Reading a nanobody interface with molybdopterin synthase

The target is the molybdopterin synthase catalytic subunit from Pentapetalae, possibly one domain of it: MNSEDKTLVEIVDENKQIELAKYINYVSAPQAGAIATFSGTTRDTFEGKTVVELRYEAYVPMAIRNLKSICSSARSSWDLHSIAVAHRVGLVPVGETSVFISVSATHRADALDACKFLIDEL

The starting binder is a nanobody: EVQLVESGGRLVRTGGSLRLSCAASGFTFSRYAMGWFRQAPGKEREVVAAISSGGFITTHASFVKGRFTISRDNAKNTVYLQMNSLKPEDTAVYYCAAIRNLFSPYSSEYDYWGQGTQVTVSS

Predicted complex (target, then binder):
């Protein structure tokens, strides 16, 4: 099976929030018994202090290629159906998602392990 | 033994430029996200910039306003911070840090730390 047919990687423009349902729906399938997700967010405070606001940047063509390569590595290690990865650029407000990962598989162990691998490799 | 060794910190005039380097050893550098943090006297350590393990996704604190650029060279196990248009408020000890997961603004989440390099910006 060509893994790229069921892999979605996007860099999301500064003025848009990551629409989580889009990526969960992308990986949904009748034959997939499990979906694992991760959403990276920034808290408004930490230990009573204001958290530094961050601006994200990507060299988009190479970031997409790199993320797709990481997704291909996950498929070589676990039996997966679909993968979706989104990373937002620009100023991401506190409390909003900067990165979202969704992975589907027949078995929950594969989905969870691959999701963790994808988080670690970004 | 994991080591992160910062270098390049020195005294520079306001408006000047400086490039910091951080040489890494003892772990698989290409699998770690890297960050630069700074700490001025009497202040808490704060994130300045961070870069993903592949080097293609970066973040910078909004207070640097485009003056600093993080980069990495995975072949040399080195992360850099290019600092331009330096201001007296940039005076601090600058630290390099490594994290296995997605990079984070929170210093407490980083696994490994360097000992720091002093940057002093004079009028």
């Amino acid at each position: 099976m060509n893994s790229e047919d069921k892999t979605l990687v996007e860099i999301v423009d500064e003025n848009k929030q990551i629409e989580l349902a889009k990526y969960i729906n992308y990986v949904s399938a009748p034959q997939a018994g499990a979906i694992a997700t991760f959403s990276g967010t920034t808290r408004d405070t930490f230990e009573g202090k204001t958290v530094v606001e961050l601006r994200y940047e990507a060299y988009v063509p190479m970031a997409i290629r790199n993320l797709k390569s990481i997704c291909s590595s996950a498929r070589s290690s676990w039996d997966l159906h679909s993968i979706a990865v989104a990373h937002r650029v620009g100023l991401v407000p506190v409390g909003e998602t900067s990165v979202f990962i969704s992975v589907s598989a027949t078995h929950r162990a594969d989905a969870l392990d691959a999701c963790k691998f994808l988080i670690d490799e970004l | 033994e994991v080591q992160l060794v910062e270098s390049g910190g020195r005294l520079v005039r306001t408006g000047g430029s400086l490039r910091l380097s951080c040489a890494a050893s003892g772990f698989t550098f290409s699998r770690y996200a890297m960050g630069w943090f700074r700490q001025a006297p009497g202040k808490e350590r704060e994130v300045v910039a961070a870069i993903s393990s592949g080097g293609f996704i970066t973040t910078h604190a909004s207070f640097v306003k485009g003056r600093f650029t993080i980069s990495r060279d995975n072949a040399k196990n080195t992360v850099y911070l290019q600092m331009n248009s330096l201001k007296p408020e940039d005076t601090a000890v600058y630290y390099c840090a490594a994290i296995r997961n997605l990079f984070s603004p929170y210093s407490s989440e980083y696994d490994y730390w360097g000992q720091g390099t002093q940057v002093t910006v004079s009028s």

Numbering runs sequentially along each chain, without an antibody scheme. The binder's CDR2 and adjoining framework pair with the target's backbone from Glu53 to Tyr59. CDR3 reaches target Phe38, Ile119 and the Arg43 loop, while CDR1 meets target Glu121. Every structure and effect on binding here comes from computation rather than experiment.

Does T59W+R100H+Y106F help or hurt? It is predicted to hurt badly. In the starting binder, Thr59 rests on target Leu54 and Tyr56, Arg100 forms a salt bridge with target Glu121, and Tyr106 hydrogen-bonds to the backbone of target Arg43. The candidate cannot be placed reliably, and no single substitution can be blamed.

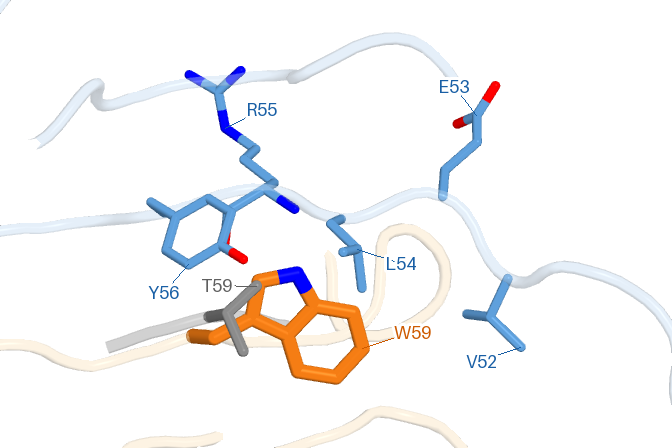
T59W beside target Leu54 and Tyr56, with the old side chain gray, the new one orange and target residues blue. Only one of the repeated predictions is pictured each time, with dashes for its possible hydrogen bonds; a bond that most other predictions lack is treated as absent in the text.

How would I57L+N101S+S108D change the interaction? It would strengthen the modelled interaction, and this becomes the running best. Binder Leu57 keeps the contact with target His87, and Ser101 hydrogen-bonds to target Asp120, which asparagine only grazed. Binder Asp108 settles against target Phe46, despite the like charge of target Glu47 nearby. The new hydrogen bond may help, but the credit belongs to the set.

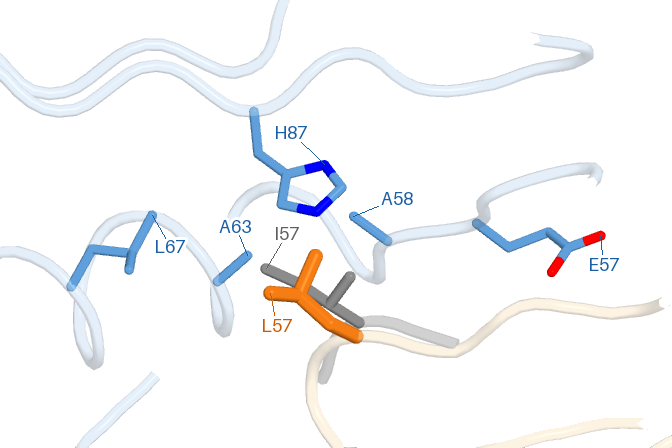
I57L near target Ala58, Ala63 and His87.

Is binding diminished in R31I+P105W+Y106L? Yes, predicted binding falls sharply. The substitutions replace binder Arg31, paired with target Glu121; Pro105, resting on target Leu54; and Tyr106, bonded to target Arg43. Without a dependable pose, the new contacts are unknown.

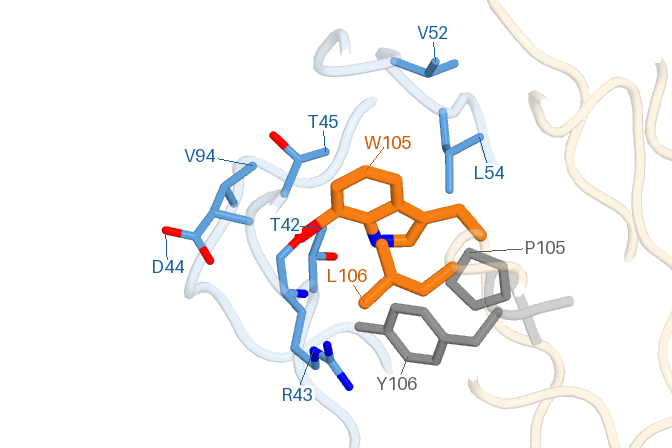
P105W+Y106L near target Arg43, Val52 and Leu54.

Does R31Y+T59I+S107R gain or lose affinity? It gains predicted affinity and becomes the running best. Binder Ile59 gives up threonine's hydrogen bond to the target Arg55 backbone but lies against both target Leu54 and Tyr56. Binder Tyr31 loses the salt bridge, and Arg107 finds no lasting partner. Hydrophobic packing at position 59 may outweigh the losses, though this candidate does not isolate it.

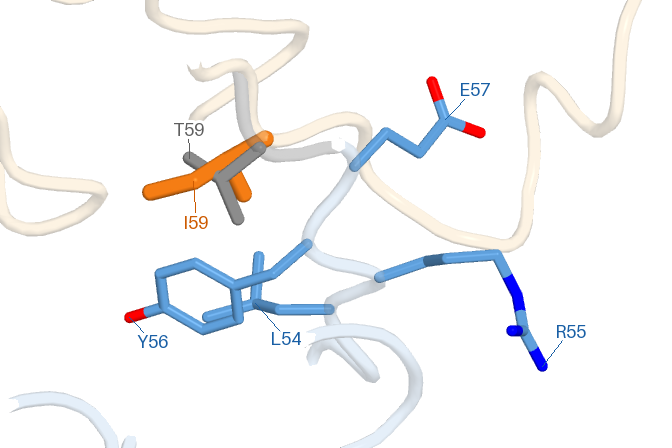
T59I beside target Leu54, Arg55 and Tyr56.

Does F56L help or hurt? It hurts predicted binding greatly. Binder Leu56 keeps the backbone hydrogen bond to target Tyr59 and still touches target Met62, Ala63 and Asn66, but loses phenylalanine's packing against that tyrosine. Binder Ser53 also loses its bond to the target Glu121 backbone. A broad aromatic ring probably covers this junction of loop and helix better.

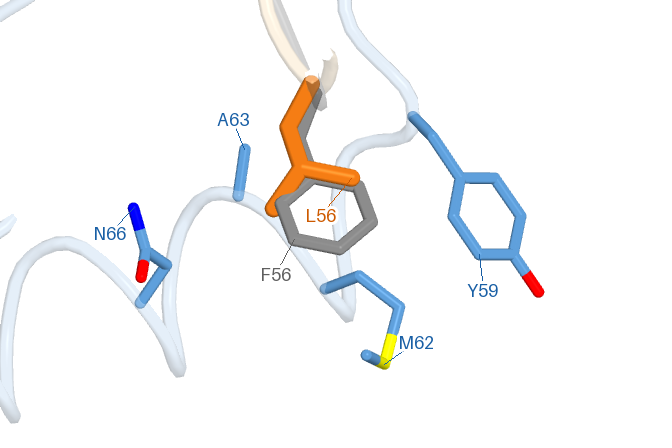
F56L among target Tyr59, Met62, Ala63 and Asn66.

How would F56I+I59V+P105L change the interaction? It would be expected to weaken it severely, and no trustworthy pose emerges. The binder loses its ring at 56 again and alters two side chains that touched target Leu54. The missing ring plausibly contributes, given F56L.

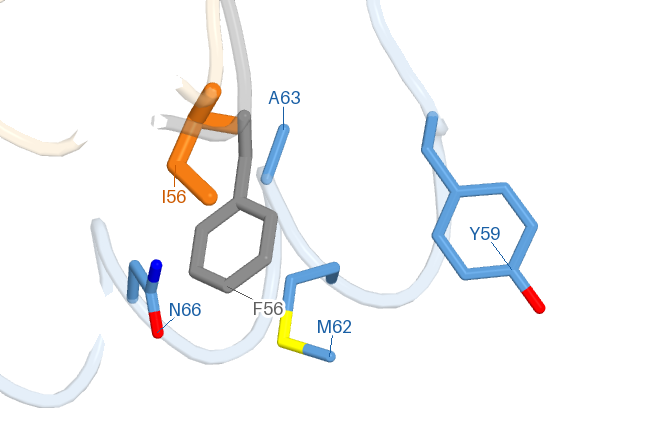
F56I beside target Tyr59, Met62 and Asn66.

Is binding diminished in T58K+R100K+E109Q? Yes, it is predicted to be. Binder Lys58 preserves the backbone pairing with target Glu57, and Gln109 gives up only a faint contact with target Arg43. Binder Lys100, however, loses arginine's salt bridge to target Glu121 and hydrogen bond to the target Asp120 backbone. Positive charge alone may not replace arginine's reach and multiple hydrogen-bond donors.

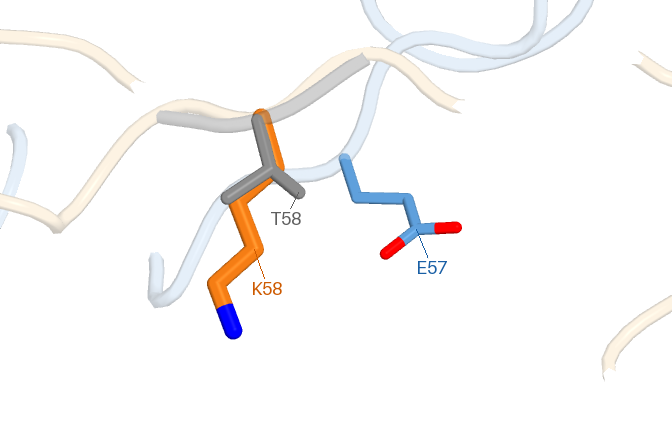
T58K beside target Glu57.

Does L57I+I59T+Y106L gain or lose affinity? It loses a great deal of predicted affinity. Two CDR2 positions revert to their starting residues, and leucine replaces the binder tyrosine that held target Arg43. The placement is too uncertain to show which change matters most.

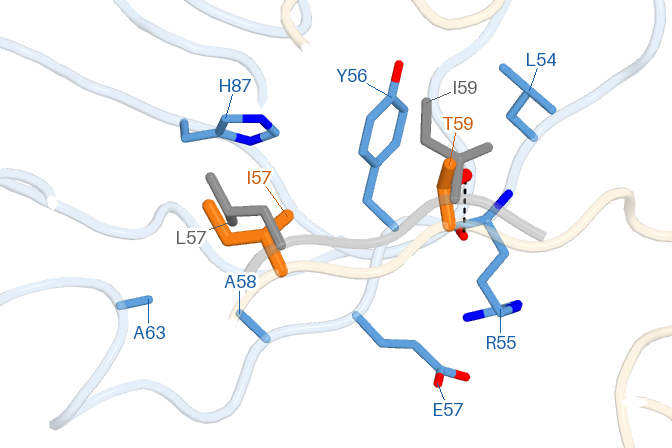
L57I+I59T near target Leu54, Tyr56 and His87.

Does S101H+P105I+D108W help or hurt? The prediction is that it hurts severely. In the running best, binder Ser101 bonds to target Asp120, Pro105 touches target Leu54, and Asp108 now forms a salt bridge with target Arg43. Three bulkier residues could crowd or reshape CDR3, but there is no reliable pose to confirm it.

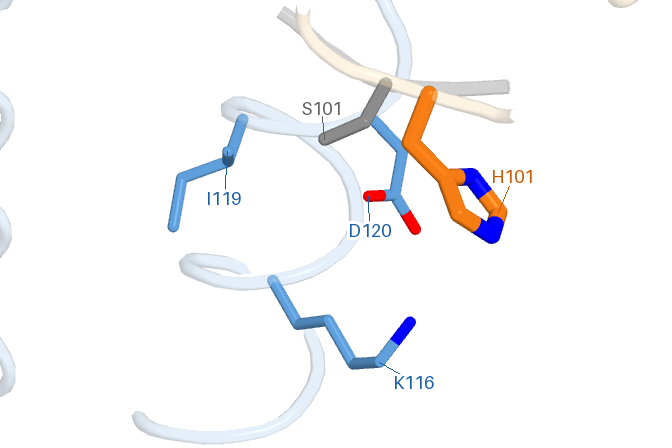
S101H near target Lys116, Ile119 and Asp120.

How would L102Y change the interaction? It likely wouldn't, as computed binding is about the same, so leucine stays. Binder Leu102 touches target Phe38 and Leu122 and shares a backbone hydrogen bond with target Ile119. Tyrosine instead lies against target His87, Val99, Ile119 and Leu122, hydrogen-bonding to the histidine. This largely hydrophobic patch seems to accept either arrangement.

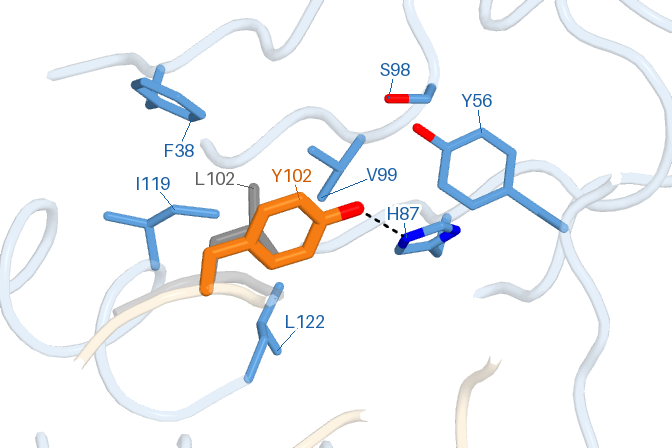
L102Y among target Phe38, His87, Val99, Ile119 and Leu122.

Is binding diminished in I59T? Yes, modelled binding is weaker. Binder Thr59 still touches target Leu54 and Tyr56 and regains its bond to the target Arg55 backbone, while several contacts shift elsewhere. Isoleucine's larger nonpolar surface is apparently worth more here than that hydrogen bond.

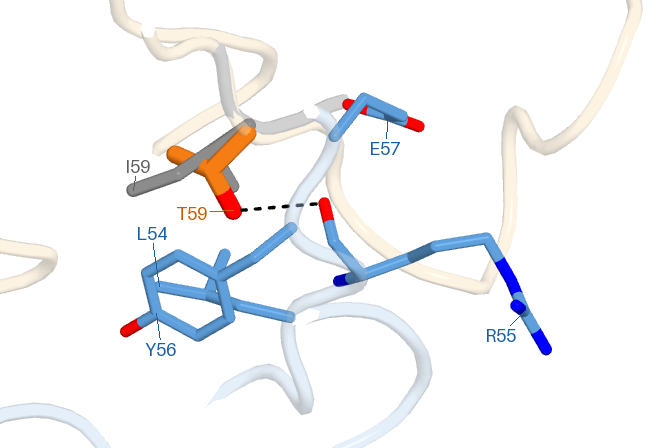
I59T beside target Leu54, Arg55 and Tyr56.

Does S101K gain or lose affinity? It loses predicted affinity. Lysine might look a natural partner for target Asp120, yet it only brushes that residue, and serine's hydrogen bond disappears. A new salt bridge from binder Glu109 to target Arg43 does not make up the difference. The spacing probably suits a short side chain.

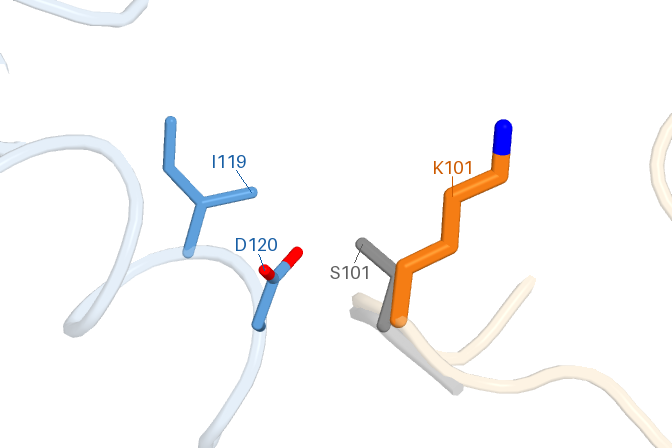
S101K beside target Ile119 and Asp120.

Does T58Q+S101R+Y106E help or hurt? It hurts computed binding heavily, leaving no credible placement. Binder position 58 paired with the target through its backbone, so the likelier causes are another long residue facing target Asp120 and the loss of the ring against target Arg43.

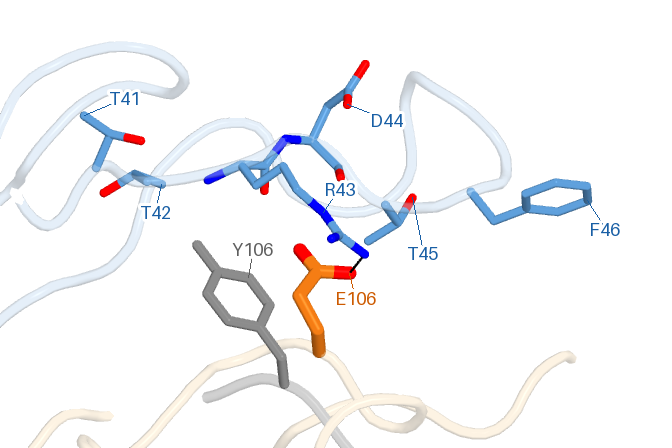
Y106E near target Arg43, Asp44 and Phe46.

How would F56K+L102K+Y106H change the interaction? It would greatly weaken the predicted interaction. Lysines replace binder Phe56 and Leu102, which both covered largely nonpolar target surfaces, and the tyrosine at target Arg43 goes too. Burying charge is generally costly, though the pose is too doubtful to establish that cause.

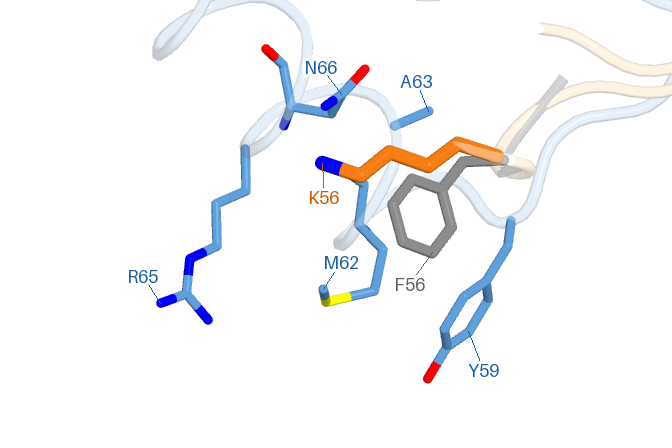
F56K, with the variant laid onto the earlier design's pose, near target Tyr59, Met62 and Arg65.

Is binding diminished in Y31R? No; predicted binding is enhanced, and this becomes the running best. Binder Tyr31 hardly reached target Asp120, whereas the restored arginine forms a salt bridge with target Glu121. Binder Phe103 also gains contact with target His87. The earlier gain from R31Y+T59I+S107R therefore probably came despite its tyrosine.

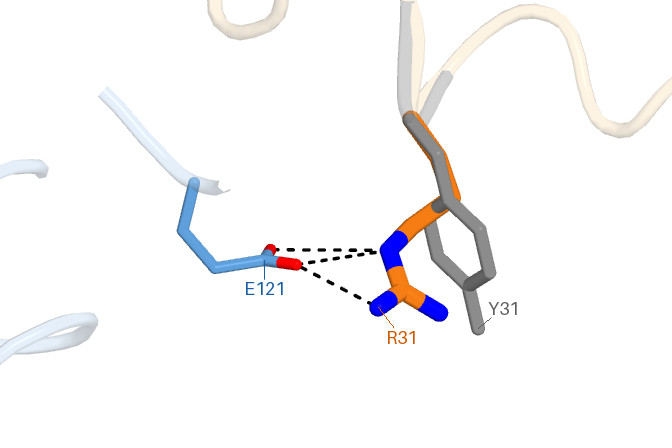
Y31R beside target Glu121.

Does S52W+S53F+R100A gain or lose affinity? It suffers a large predicted loss. Binder Trp52 reaches target Asn66, Leu67, Ile70 and Leu122, where serine made almost no contact. But binder Phe53 merely leans on target Glu121 without serine's hydrogen bond, Ala100 loses arginine's polar links, and Ser101 lets go of target Asp120. Added packing seems a poor trade for the bonds around these acidic residues.

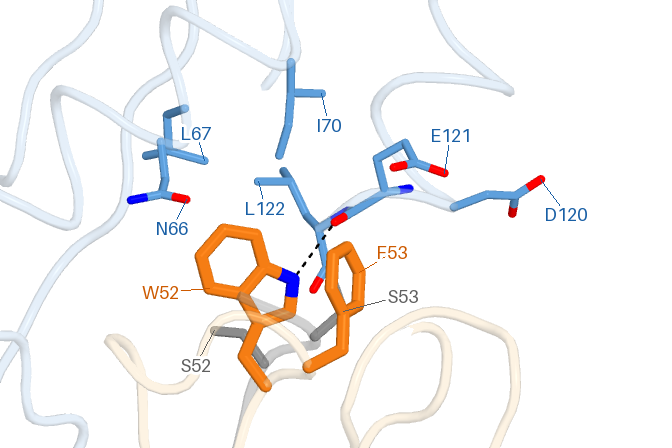
S52W+S53F near target Asn66, Ile70, Glu121 and Leu122.

Does Y106L help or hurt? It is predicted to hurt greatly. Binder Leu106 still touches target Arg43 but loses tyrosine's hydrogen bond to its backbone. Binder Ser53 and Arg100 also lose their bonds to the target backbone. Tyrosine may anchor CDR3 by combining a ring with a hydroxyl, consistent with the poor showing of every candidate that replaces it.

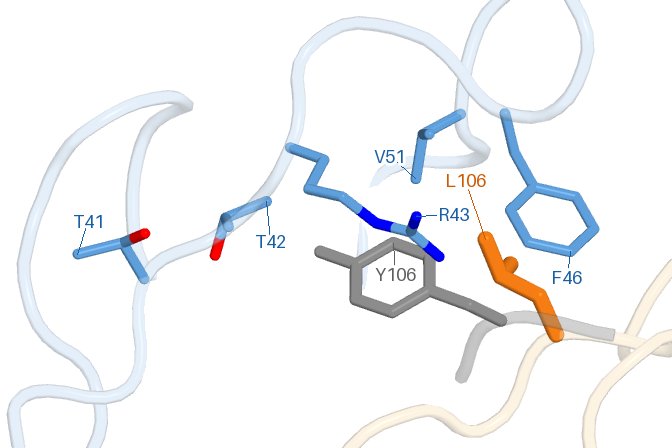
Y106L near target Arg43, Phe46 and Val51.

The best design overall carries I57L+T59I+N101S+S107R+S108D, with Arg31 as in the start. It is predicted to bind far better than the starting nanobody, with moderate confidence in the modelled interface.

Its sequence is: EVQLVESGGRLVRTGGSLRLSCAASGFTFSRYAMGWFRQAPGKEREVVAAISSGGFLTIHASFVKGRFTISRDNAKNTVYLQMNSLKPEDTAVYYCAAIRSLFSPYRDEYDYWGQGTQVTVSS

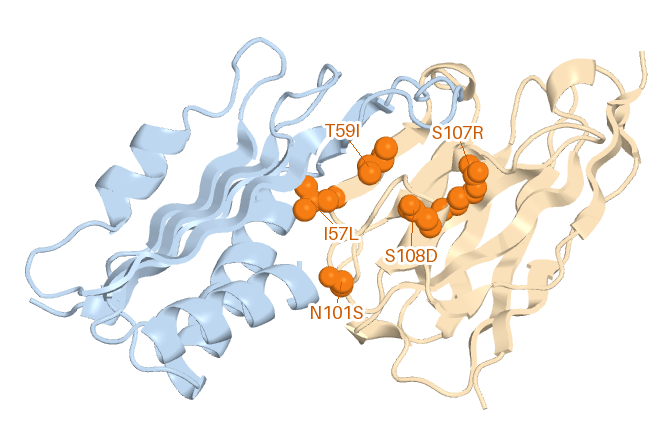
The whole final complex, with the target pale blue, the binder pale orange and side chains that differ from the start as orange spheres.

The predictions favor a binder that pairs its backbone with the target's Glu53 to Tyr59 stretch and adds hydrophobic cover: aromatic Phe56 against target Tyr59 and the adjoining helix, and Ile59 over target Leu54 and Tyr56. In CDR3 they favor Tyr106 at target Arg43 and accept leucine or tyrosine at 102. Around target Asp120 and Glu121, they favor binder Arg31, a small hydrogen-bonding Ser101 and probably Arg100. Support for binder Leu57, Pro105, Arg107 and Asp108 comes only from combined substitutions, and Arg107 sits near the like charge of target Lys49.

The predictions argue against leucine at binder position 56 or 106, a long side chain at 101 and, less certainly, charges on the hydrophobic patches or extra bulk that comes at the cost of polar bonds to the target's acidic pair.